The target was DRP43_04095, a bacterial protein of the UPF0102 family, and the sequence used may represent a single domain of it. The site considered here spans strands, a helix and nearby loops, and mixes hydrophobic side chains with polar and charged ones.

Target sequence: MNNEGKRGEKIASSFLTKRGYRIIDRNFRFGRRGEIDIIATYKKSLIFIEVKMRNNGKYGDAIYSINKTKIRRIIKTAKYFLVKNRLYNEIDVRFDVITIDYKNGQEQVKHIINAFKGAI

Starting sequence of the 67-residue minibinder: DNQAFYQALVLLGPGEKGGEDRAVRRVAAAPDPRATLRSLRRYYRENGASPAERRFLRRLRRAVAAQ

The predicted pose of the binder on its target:
């Protein structure tokens, strides 16, 4: 993970912590099949969070969408985490996206709750 | 075994009352409650603990010691 990716995750982690989330894991990988940037708890749920970082948002909001292949990989990785820790079918889960845009040196953080559904 | 550790963190999630009692009971019933307590103490040392989470740790320590 490069320095910009590390900074994006730090910004997202701080944003979540200020809002009462507890970060419990970061950069969780399922081999080469997928990665989850942040895993947190909130209101008896596990929240799997993808962080999208953008500099100089020249194209606006049109490219914030997550493609279906990325969604599938995130869901597979989340299921692996749950099975590995014997939490599968034991815990409510949620999938969120945090976007971080830089414009004129200002951070604009958006938290998209329930950005997509997973069959877990 | 990380199950009890993660389940306790979920039960202690903000905005949920009654989770502290359930978390203490869950960890006390774990295969190795002392090891789970050590992991939870390390987690909160590294990440900070709210007053409620500090109370949870005190209660858990007592429950584990009584075994």

All structures were computed rather than measured, as was every verdict on whether a swap strengthened, weakened or preserved binding. Each step altered the working design, meaning the best binder found up to that point. The first working design was the starting sequence, which could not be placed on the target with confidence.

## Step 1: V10W

V10W put a large aromatic side chain in the binder's first helix, where the valine had no known partner. Predicted binding was weaker, and the swap was dropped. The variant also lacked a reliable pose, so no contact could account for the loss.

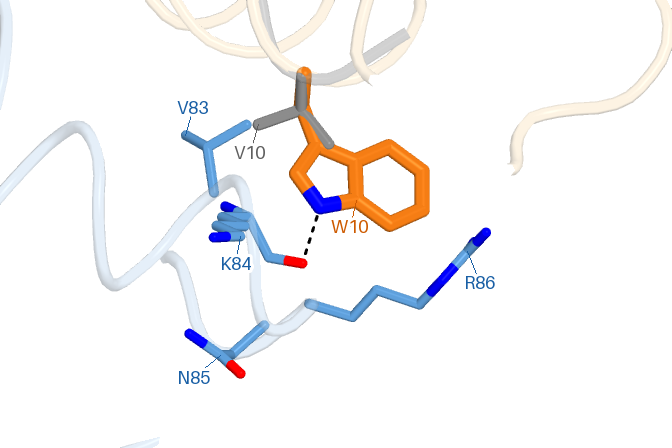
V10W with the old binder overlaid on the new pose, showing the old side chain in gray, the new one in orange, and target V83, K84, N85 and R86 in blue. The close-ups each come from a single predicted structure, whose polar contacts are dashed; the text follows the consensus of the predictions, so the two can differ.

## Step 2: N2L

N2L made a polar residue near the binder's N-terminus hydrophobic. The asparagine had no assignable contacts. The swap was predicted to be neutral and was not kept. The binder's placement remained uncertain.

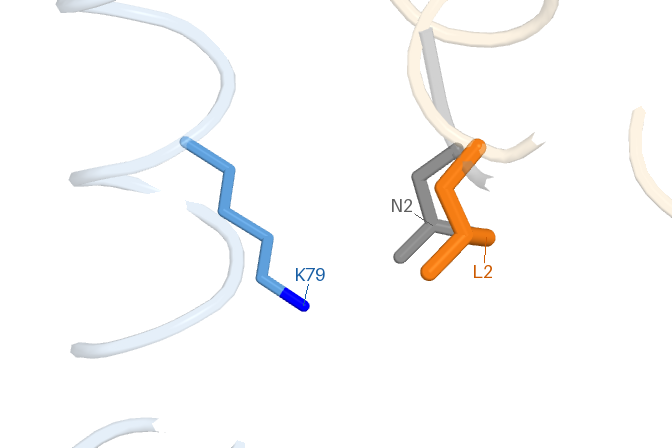
N2L near target K79, with the old binder overlaid on the new pose.

## Step 3: Y6L

Y6L removed a ring and a hydroxyl group from the first helix, again at a position with no established partner. The variant came out behind in the prediction and was discarded. Tyrosine may have offered something leucine could not, but neither design had a pose firm enough to show what.

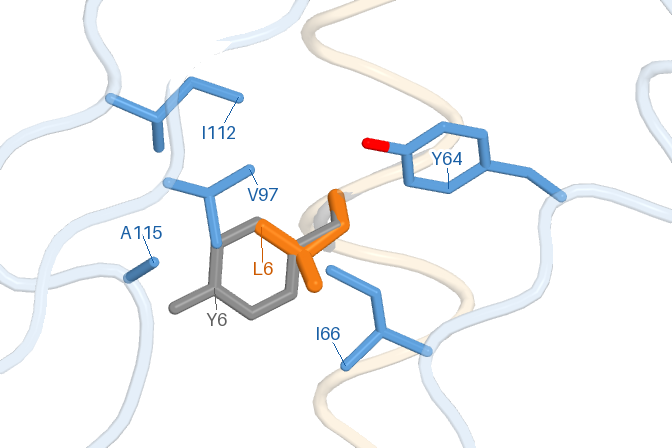
Y6L beside target Y64, I66, V97, I112 and A115, with the old binder overlaid on the new pose.

## Step 4: N47I+E53S

N47I+E53S replaced an amide in the binder's third helix and an acid in its fourth, neither with known contacts. The pair was predicted to be harmful and was set aside. No dependable pose emerged, and the loss could not be assigned to either swap.

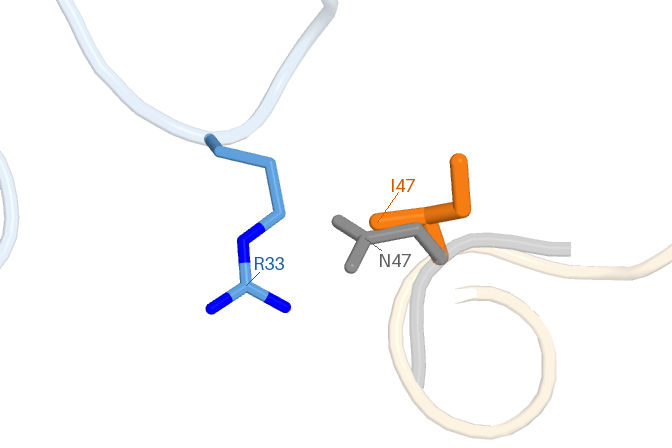
N47I near target R33, with the old binder overlaid on the new pose.

## Step 5: V10E+A49Y

V10E+A49Y added a charge to the first helix and an aromatic ring to a loop. What the old residues touched was unknown. Predicted binding fell, with no interface to explain why, and the starting sequence remained the working design.

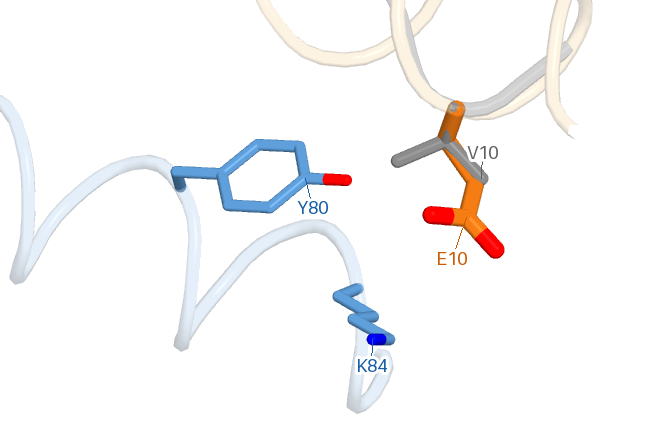
V10E beside target Y80 and K84, with the old binder overlaid on the new pose.

## Step 6: P14L+R61E

P14L+R61E replaced a proline in the first helix and reversed a charge in the fourth. Neither old residue had an identifiable partner. This variant came out far ahead in the prediction and became the working design.

The binder now had a defined pose, in which its L14 nestled against target T41, K44, S45 and I91, while its E61 made no lasting contact. Leucine could plausibly cover the isoleucine and the nonpolar parts of its neighbors, and it suits a helix better than proline does. E61 might have helped indirectly, however, by making the binder less positive toward a target rich in lysine and arginine. The two swaps were not separated.

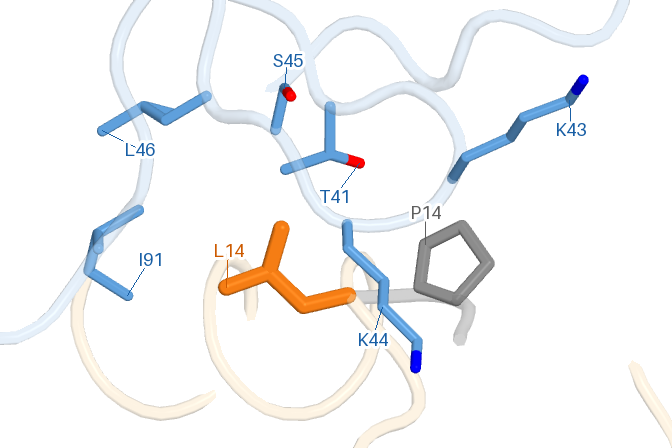
P14L among target T41, K43, K44, S45, L46 and I91, with the old binder overlaid on the new pose.

## Step 7: N47D

N47D turned an amide into an acid of similar size. Binder N47 had used its backbone to form a hydrogen bond with target R22. The swap was predicted to be strongly deleterious and was rejected. The pose became unreliable, which the contacts did not explain, since aspartate has the same backbone and might have been expected to suit a nearby arginine.

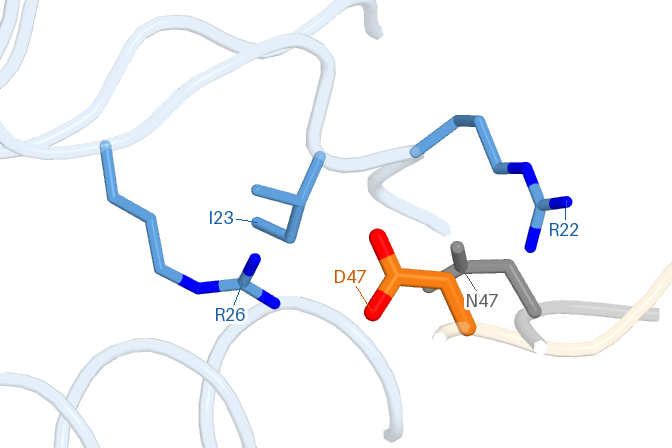
N47D with target R22, I23 and R26.

## Step 8: G13E+L14Y

G13E+L14Y enlarged two adjacent binder residues. G13 had only grazed target T41 and K43, while L14 had rested against target T41, K44, S45 and I91. Predicted binding was much weaker, so neither swap was kept. The binder no longer settled into a clear pose. Crowding at this end of the helix was a possible cause, though either swap could have been responsible.

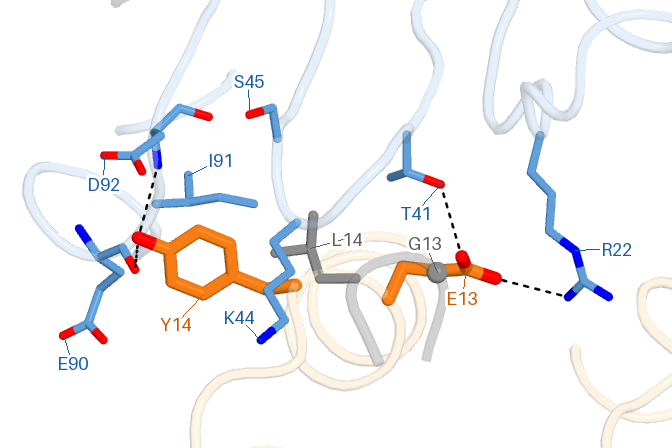
G13E+L14Y with target R22, T41, K44, S45, E90, I91 and D92.

## Step 9: G13Y

G13Y acted alone on the glycine that lay close to target T41 and K43. The variant fell far behind in the prediction and was dropped.

The tyrosine formed a hydrogen bond with target R22 and leaned against that residue and T41, but binder Y6 lost touch with target I24. A side chain here may have pushed the helix out of place, an idea also consistent with step 8. New local contacts did not guarantee a better interface.

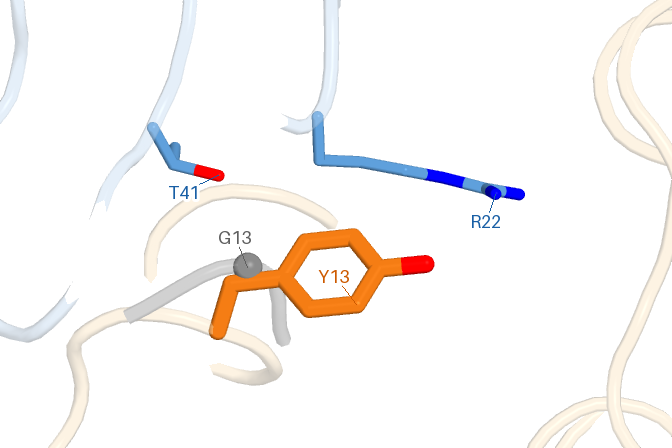
G13Y with target R22 and T41.

## Step 10: E53A

E53A removed the binder carboxylate that formed a salt bridge with target R22. The swap was predicted to be harmful and was not adopted. Alanine made no persistent contact, and since it is well tolerated in helices, the missing charge pair was the likeliest cause.

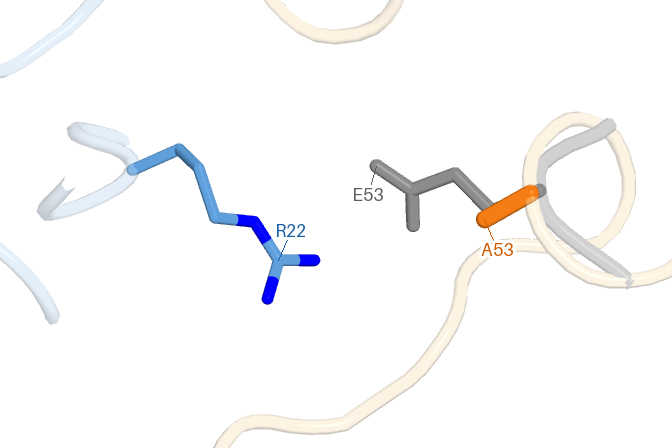
E53A with target R22.

## Step 11: L14R

L14R put a long, positive side chain in place of the leucine lying against target T41, K44, S45 and I91. Predicted binding weakened, and the leucine stayed.

Arginine still reached target K44 and I91 but not T41 or S45, and binder Y6 again parted from target I24. It probably fitted the patch less closely while bringing a like charge near the target's lysines. Together with step 8, this suggested a preference for a medium-sized aliphatic residue.

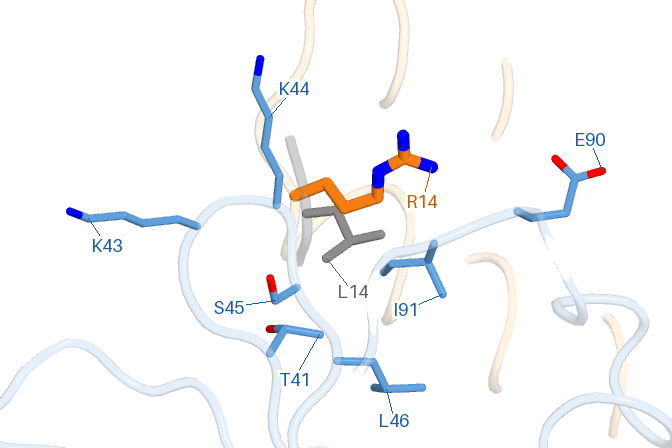
L14R among target T41, K43, K44, S45, L46, E90 and I91.

## Step 12: Q3E+E16G

Q3E+E16G changed two binder loop residues. Q3 had formed hydrogen bonds with target R86 and the backbone of target K84, and had lain against N85 and R86. E16 had brushed target K44. The pair came out behind in the prediction and was discarded.

Binder E3 stayed against target N85 and R86 and formed a salt bridge with the latter, but lost the bond to K84, as expected of a side chain that can no longer donate a hydrogen bond. Binder G16 had no regular partner. Either loss, or added loop flexibility, might have outweighed the salt bridge.

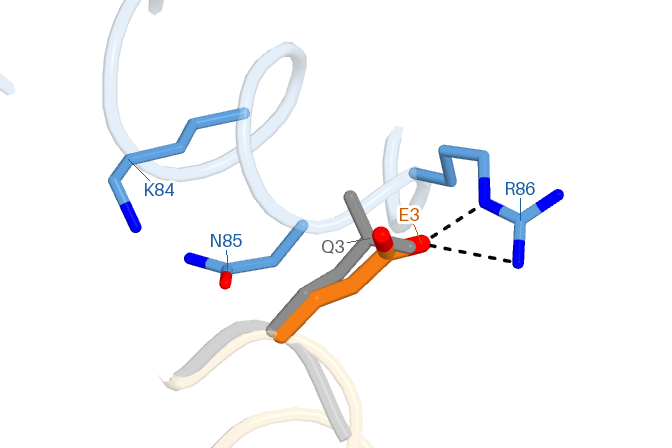
Q3E with target K84, N85 and R86.

## Step 13: R26E

R26E reversed a charge in the binder's second helix, where the arginine had made glancing contact with target R86. The swap was predicted to be beneficial and joined P14L+R61E in the working design.

E26 had no consistent contact in this model, but the binder's own R22 gained a hydrogen bond to the backbone of target R86. Relieving repulsion between arginines probably let the helix sit more comfortably beside that loop.

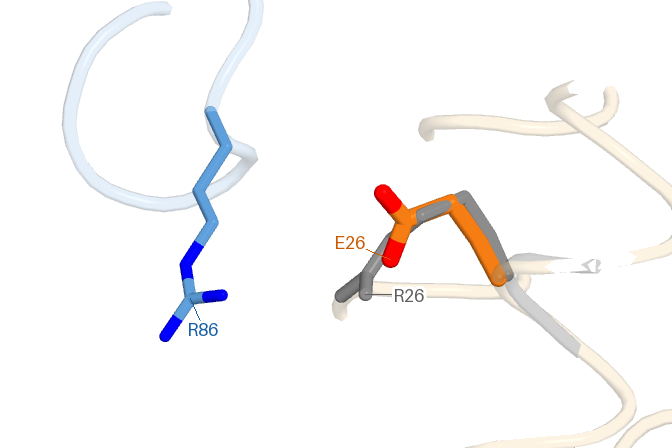
R26E with target R86.

## Step 14: Q7S+E53Y

Q7S+E53Y altered both the first and fourth helices. Binder Q7 had rested against target N85 and formed a hydrogen bond to its backbone, and binder E53 had paired with target R22. Predicted binding dropped sharply, and the variant was rejected.

Serine kept the hydrogen bond but not the side-chain packing, and tyrosine found no stable partner. Binder N2 and Q3 also lost their hydrogen bonds to target K84, and binder Y43 no longer lay against target R22. Given step 10, the broken salt bridge probably contributed, but the share due to Q7S was unknown.

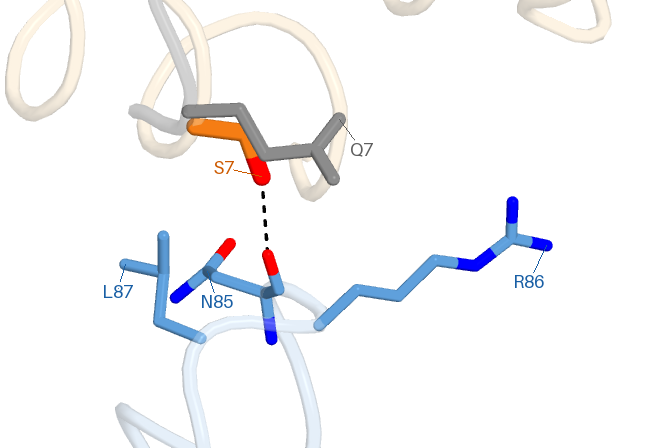
Q7S with target N85, R86 and L87.

## Step 15: L9W

L9W enlarged the first-helix leucine that sat against target I24. The swap was predicted to be very harmful and was not retained. The variant could not be positioned reliably, perhaps because the rigid indole was too bulky for a space that leucine had fitted.

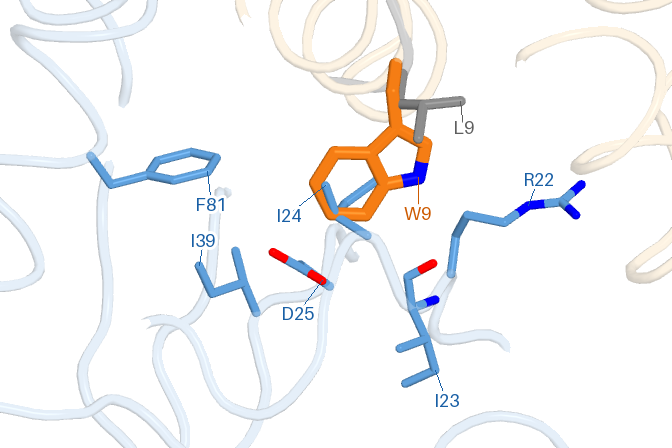
L9W laid onto the earlier design's pose, with target R22, I23, I24, D25, I39 and F81.

## Step 16: A4G

A4G removed a methyl group from the binder's N-terminal loop, where the alanine had no sustained contact with the target. Predicted binding was much stronger, and the swap entered the working design.

Glycine made no lasting contact either. Binder N2 and Q3 even gave up their hydrogen bonds to target K84, and Q3 left target N85, so these contact changes did not explain the gain. A more flexible terminus may have let the first helix seat itself better.

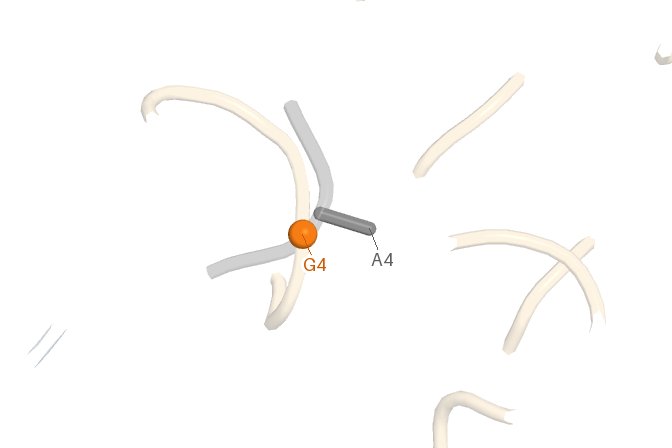
A4G, with no target residue close enough to be drawn.

## What the target wants from a binder

The best design carried A4G+P14L+R26E+R61E. It came out far ahead of the starting sequence in the prediction, and its interface was modelled with confidence.

Final sequence: DNQGFYQALVLLGLGEKGGEDRAVREVAAAPDPRATLRSLRRYYRENGASPAERRFLRRLERAVAAQ

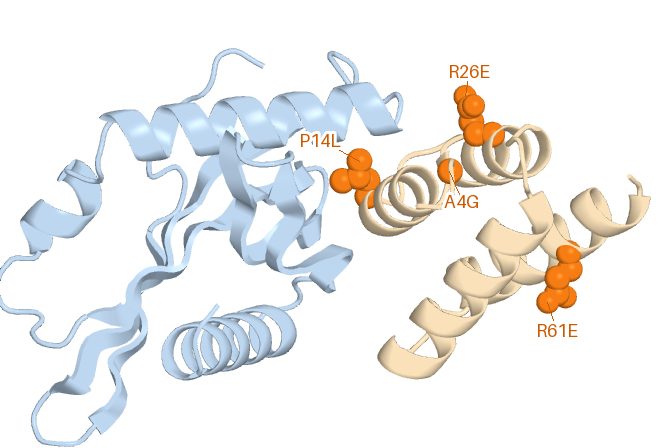
The whole final complex, with the target in pale blue, the binder in pale orange and the side chains that differ from the start as orange spheres.

The predictions favored a first helix with a face of medium-sized aliphatic side chains. Binder L9 met target I24, binder V10 met target L46, F81 and L87, binder L11 met target L87, and binder L14 covered target T41, K44, S45 and I91. Residues able to both pack and form hydrogen bonds completed this face. Binder Y6 bonded to target D25 and lay against D25, F81 and N85, while binder Q7 bonded to the backbone of target N85 and touched N85 and L87.

Around this core, the models favored acids facing the target's basic residues. Binder E53 formed a salt bridge with target R22 and, in the final model, binder E26 did so with target R86 and binder D1 with target K84. Binder E16 lay against target K44. The binder's R22 paired with target E90 and bonded to the backbone of target R86, and binder Y43 bonded to the backbone of target I23. Several of these residues, including D1, L11, R22 and Y43, were never varied, so their value rested on the model alone.

The predictions also favored glycine at binder positions 4 and 13 and asparagine over aspartate at 47. They argued against tryptophan at 9 or 10, a bulky side chain at 13, arginine at 14 or 26, and loss of the acid at 53.